Target, a YokE-like PH domain-containing protein from Paenisporosarcina: MNKEQHAMIVYTEVERKIDFYYKLQKIATHHELTITSENVTTARTKFTLNQVLDVSYRPFSSEAGILYLHTNQGVFPFNIHSNPQTFIDTFRSFK

Starting antibody Fv (heavy chain H: and light chain L:, each numbered sequentially; target residues take no prefix): VH: EVQLQQSGPELVKPGASVKMSCKASGYTFTRSAINWVKQSHGKSLEWIGRIETEDDIIFYNQKFKGKATLTVDKSSRTAHMELRSLTSADSALYFCVRNDLGKSSLFEYWGQGTTVTVSS VL: DILLTQSPAILSVSPGERVSFSCRASQSVWNYLHWYQQRTNGSPRLVIKYATELESGIPSRFSGSGSGTDFTLSINSVESEDIADYYCQQVDNLPYTFGGGTKLEIK

All structures and binding effects here come from computation, not from measurement.

## Step 1

When you put H:I58F+L:W30Y into the starting binder, predicted affinity falls sharply. Beforehand, L:W30 packs against H81, while H:I58 only grazes H6. The variant cannot be placed reliably on the target, so contacts cannot apportion the loss. The starting design remains the baseline.

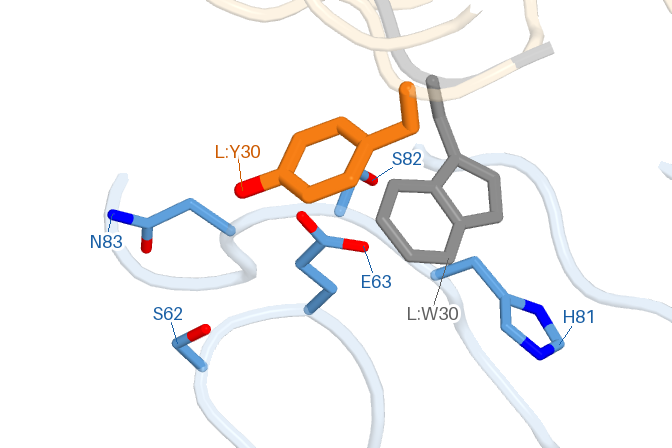
L:W30Y near E63, H81 and S82, with the old side chain gray, the new one orange and target residues blue. Only one of the repeated predictions is pictured each time, with dashes for its possible hydrogen bonds; the description keeps to bonds found in a majority of the models.

## Step 2

Carrying H:I58F+H:S105L, the binder is predicted to bind far better than the baseline. In CDR-H3, H:L105 trades serine's hydrogen bond to E32 for packing against strand residues V10, H30, H31 and E32. In CDR-H2, H:F58 rests on K3 and E4 and pairs its backbone with those of K3 and Q5. Nearby, H:R50 gains a hydrogen bond to Q5, while H:F59 leaves H6 and T34. Both the added burial and the backbone pairing plausibly help. Both swaps enter the baseline.

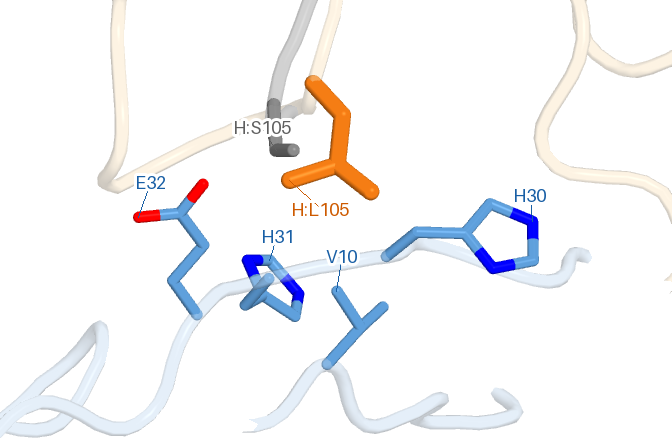
H:S105L with target V10, H30, H31 and E32.

## Step 3

For H:F58I+H:L101S, predicted affinity is much lower than the baseline's. Restoring isoleucine gives up the packing and backbone pairing along K3 to Q5, and H:S101 loses leucine's faint contact with H31, E32 and A43. Releasing the target's N-terminal segment is a likely part of the cost.

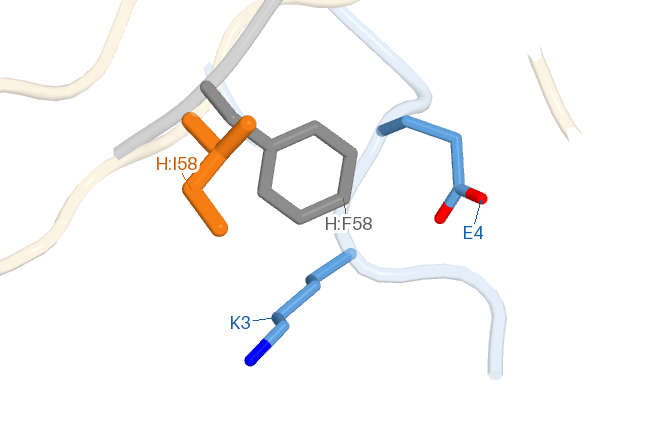
H:F58I beside target K3 and E4.

## Step 4

The H:K103S+H:L105I variant, set against the baseline, is modelled as a much weaker binder. H:I105 keeps V10 and E32 but loses H30 and H31. H:S103 brushes only H30, where lysine also skimmed T29 and H31. Isoleucine branches closer to the backbone than leucine and may fit this patch poorly, though either swap could contribute.

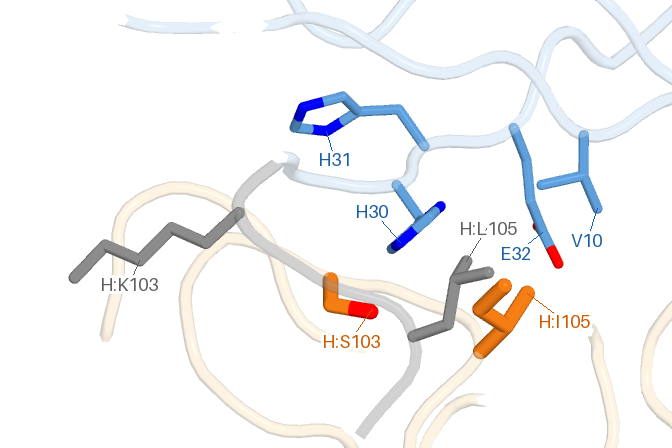
H:L105I and H:K103S with target V10, H30, H31 and E32.

## Step 5

Next is H:R50G+L:Y96D, and computed affinity worsens greatly. In the baseline, H:R50 forms a salt bridge with E32 and a hydrogen bond with Q5, while L:Y96 hydrogen-bonds to E32. The variant has no dependable pose. Removing two partners of E32 and introducing a like charge nearby is probably unfavorable.

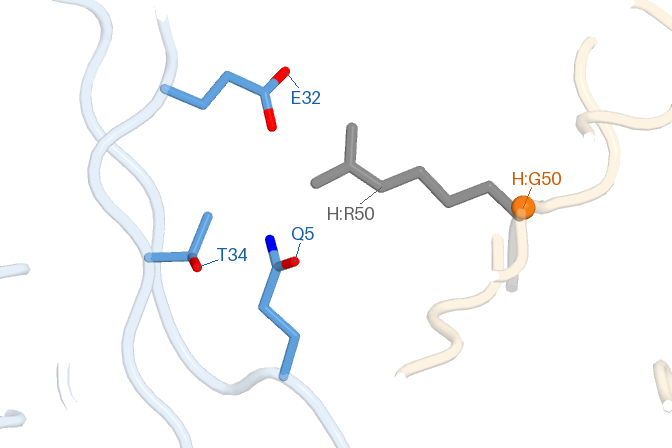
H:R50G laid onto the earlier design's pose, with target Q5, E32 and T34.

## Step 6

When you put H:R50N+H:F58G into the binder, expected affinity drops steeply. No trustworthy placement emerges, so only the old contacts guide interpretation. Asparagine cannot reproduce arginine's salt bridge to E32, and glycine removes the ring lying on K3 and E4 while possibly loosening the paired backbone.

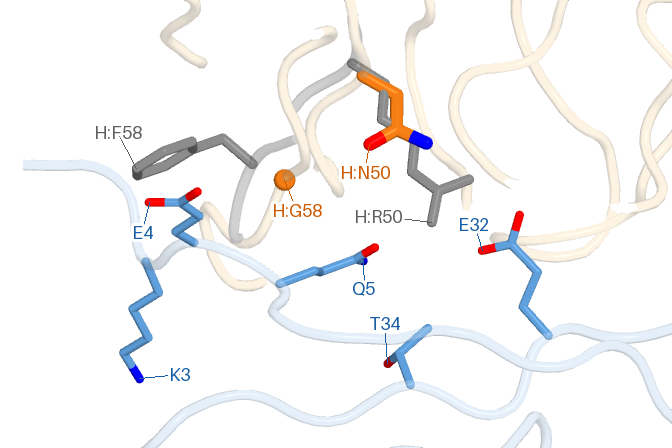
H:F58G and H:R50N with target K3, E4, Q5 and E32.

## Step 7

Carrying L:V91I, the binder is predicted to bind better than the baseline. This CDR-L3 valine just reaches V10, and isoleucine lightly touches M8 as well. The extra carbon may fill a little space beside these nonpolar residues, although the contacts are faint. L:V91I joins the baseline.

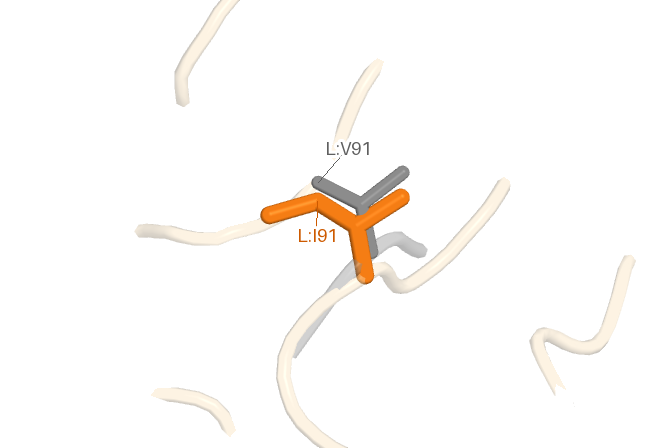
L:V91I, with no target residue close enough to draw.

## Step 8

For H:R50S+H:I57G, computed affinity is far lower than the baseline's. Serine lacks the charge and reach that H:R50 brings to E32 and Q5, and glycine removes the side chain resting on T36. Either loss could matter, but the variant's binding geometry is too uncertain to interpret.

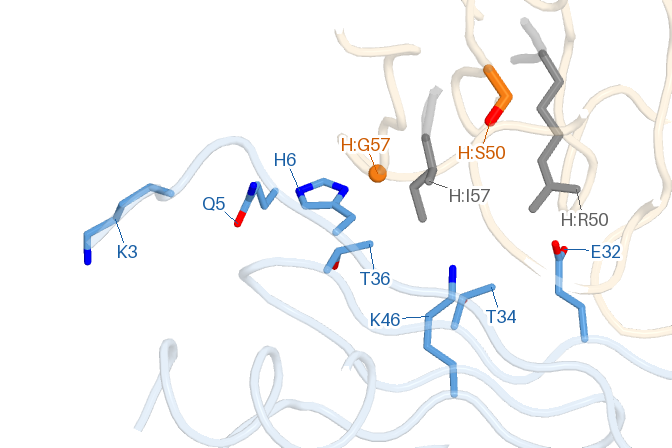
H:I57G and H:R50S with target Q5, E32, T36 and K46.

## Step 9

The L:Y32L+L:Y50N variant is modelled as a weaker binder than the baseline. L:L32 still packs against V10 and H30 but cannot make tyrosine's hydrogen bond to T12. L:N50 only grazes H30, where the ring had packed. New heavy-chain contacts with K46, H31 and T29 apparently fail to compensate.

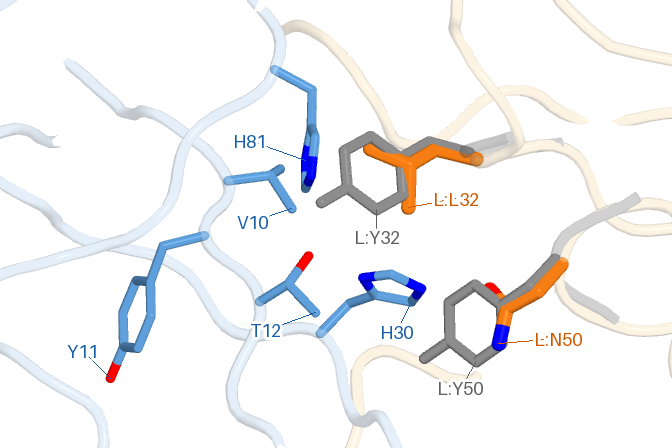
L:Y32L and L:Y50N with target V10, T12 and H30.

## Step 10

Next is H:F58W+L:Y32T, and predicted affinity worsens markedly. H:W58 contacts E4 and H6, abandoning the backbone pairing with K3 and Q5. L:T32 loses tyrosine's hold on V10, T12 and H30. Tryptophan may be too bulky for the earlier arrangement and threonine too short, but their effects cannot be separated.

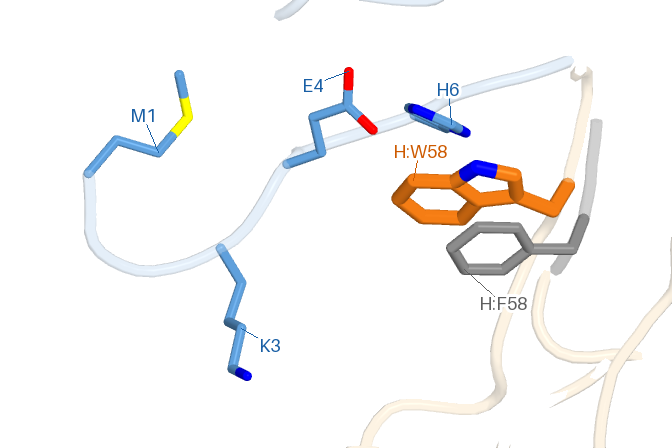
H:F58W with target M1, K3, E4 and H6.

## Step 11

When you put H:D56E+L:Y96N into the binder, modelled affinity falls. H:E56 skims K3 just as aspartate did, whereas L:N96 loses the hydrogen bond to E32. The light-chain swap is the likelier cause, since asparagine cannot reach as far as tyrosine's hydroxyl.

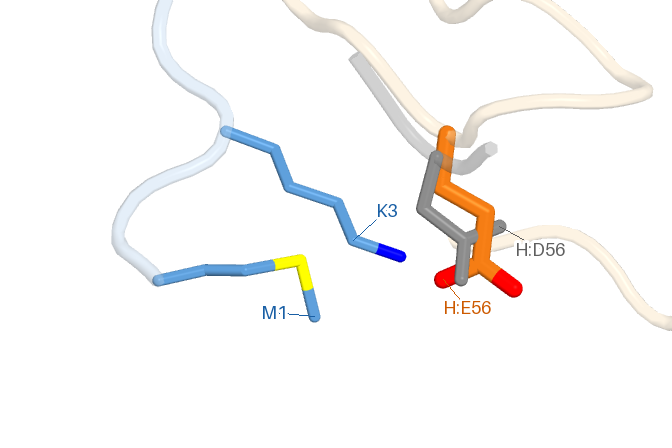
H:D56E near target M1 and K3.

## Step 12

Carrying H:N99W, the binder is expected to bind far worse than the baseline. H:N99 in CDR-H3 has no persistent target contact. Tryptophan packs against E32, while H:R31 loses its contacts with T34 and T41. The large ring may crowd the polar network around E32, so added contact need not mean a better fit.

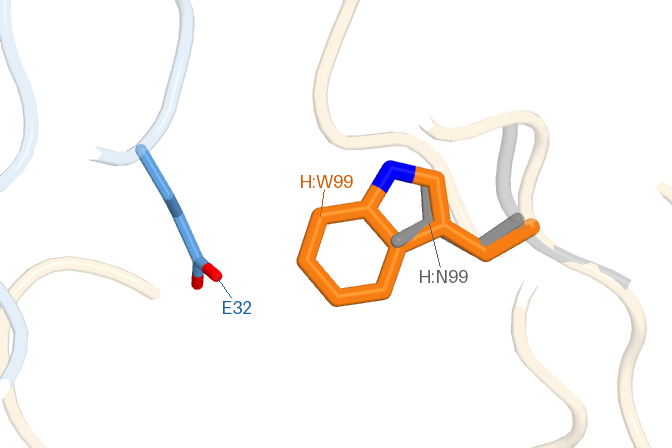
H:N99W beside target E32.

## Step 13

For H:R50E+L:Y96L, predicted affinity is much lower than the baseline's. Glutamate reverses the charge that paired with E32, and leucine has no hydroxyl to offer it. Repulsion and a lost hydrogen bond are reasonable explanations, though there is no reliable pose to confirm them.

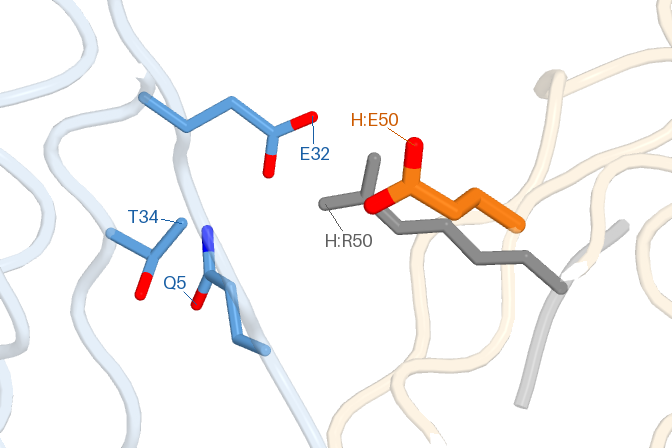
H:R50E with target Q5, E32 and T34.

## Step 14

The H:F58I variant, set against the baseline, is a weaker binder in the prediction. Packing against M1, K3 and E4 and backbone pairing with K3 and Q5 give way to a glancing contact with H6. The binder shifts, bringing H:F59 onto H6, T34 and T36. This single swap isolates a benefit of phenylalanine. The larger loss in step 3 suggests that H:L101S also hurts, although the baselines differ.

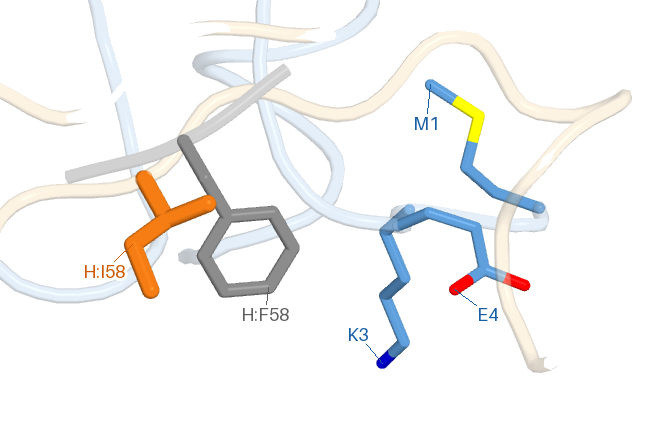
H:F58I with target M1, K3 and E4.

## Step 15

Next is H:G102S+H:S104A, and computed affinity worsens sharply. Both CDR-H3 positions previously made only marginal contact. H:S102 now forms a backbone hydrogen bond with H31, and H:A104 pairs with the backbone of H30 and packs against H31. However, H:R31 loses T34 and T41, and H:I57 loses T36. Closer engagement here may come at the expense of the other heavy-chain loops.

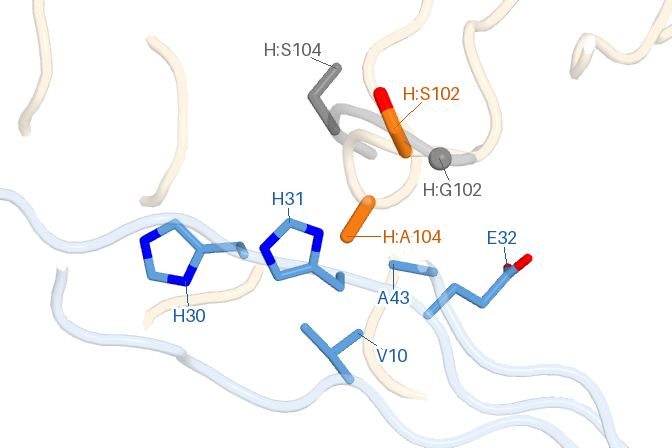
H:S104A and H:G102S, with the old binder laid onto the new pose, near target H30, H31 and A43.

## Step 16

When you put H:I57V+L:N31I into the binder, predicted affinity rises. The smaller H:V57 still rests on T36, and the nonpolar L:I31 in CDR-L1 grazes H30 as asparagine did. The contacts do not explain the gain, and neither swap can take sole credit. Both enter the baseline.

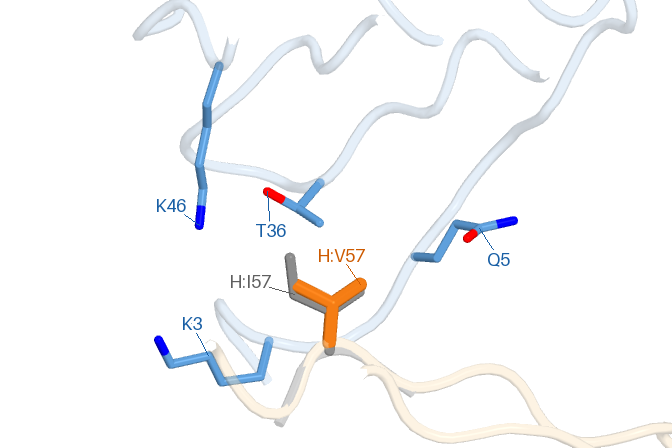
H:I57V with target K3, Q5, T36 and K46.

## Step 17

Carrying H:F58M+H:S104R, the binder is modelled to bind worse than the baseline. H:M58 preserves the backbone pairing with K3 and Q5 but loses the ring's packing against K3 and E4. H:R104 lies against E32 without forming a salt bridge, and contacts with T34 and T36 disappear. Backbone pairing alone may be insufficient, though the arginine could also be responsible.

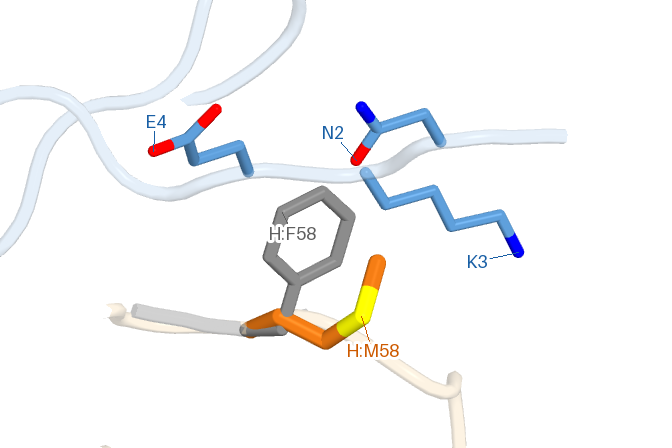
H:F58M with target N2, K3 and E4.

## Step 18

For H:D56N+L:Y96L, expected affinity is lower than the baseline's. H:N56 loses a faint contact with K3, and L:L96 loses the hydrogen bond to E32. The binder repositions, with H:S104 engaging H30 while H:L105 leaves V10. As in step 11, the missing tyrosine is the likelier cause.

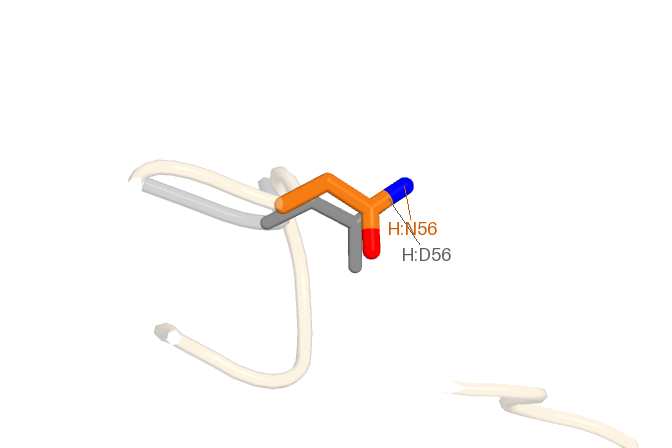
H:D56N, with no target residue close enough to draw.

## The final design

The best design is the baseline from step 16, carrying H:I57V+H:I58F+H:S105L+L:N31I+L:V91I. It is predicted to bind far better than the start, and its interface is modelled with confidence.

Final sequence: VH: EVQLQQSGPELVKPGASVKMSCKASGYTFTRSAINWVKQSHGKSLEWIGRIETEDDVFFYNQKFKGKATLTVDKSSRTAHMELRSLTSADSALYFCVRNDLGKSLLFEYWGQGTTVTVSS VL: DILLTQSPAILSVSPGERVSFSCRASQSVWIYLHWYQQRTNGSPRLVIKYATELESGIPSRFSGSGSGTDFTLSINSVESEDIADYYCQQIDNLPYTFGGGTKLEIK

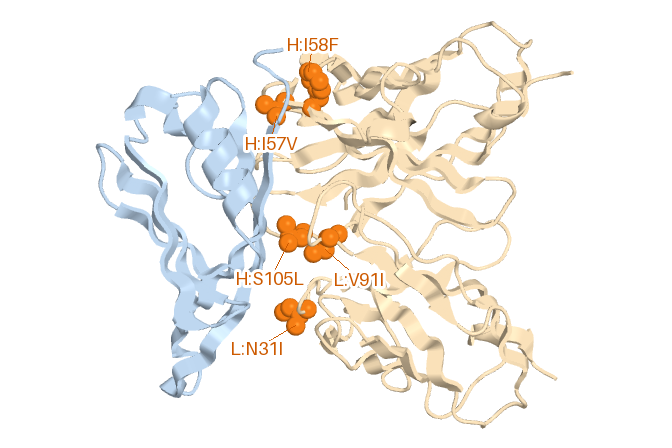
The whole final complex, with the target pale blue, the binder pale orange and side chains that differ from the start as orange spheres.

## What this target wants

The predictions favor polar partners for E32: a long, positive side chain at H:R50 and a far-reaching hydroxyl at L:Y96. Neither is swapped alone, but every variant lacking one fares worse, and every variant lacking the arginine has no reliable pose.

Around that center, they favor closely fitted packing. H:F58 combines aromatic contact with backbone pairing along K3 to Q5, and H:L105 spans V10 and H30 to E32. L:Y32 offers both a ring and a hydrogen bond to T12, while the aromatic L:Y50 and L:W30 cover H30 and H81, respectively. Aliphatic side chains suit L:I91 near M8 and V10 and, taken as a pair, H:V57 and L:I31.

The computed outcomes argue against acidic residues facing E32, tryptophan in place of H:N99, and trimming the contacting aromatics. They also discourage treating similar hydrophobic residues as interchangeable, or adding CDR-H3 contacts at the cost of those with T34, T36 and T41.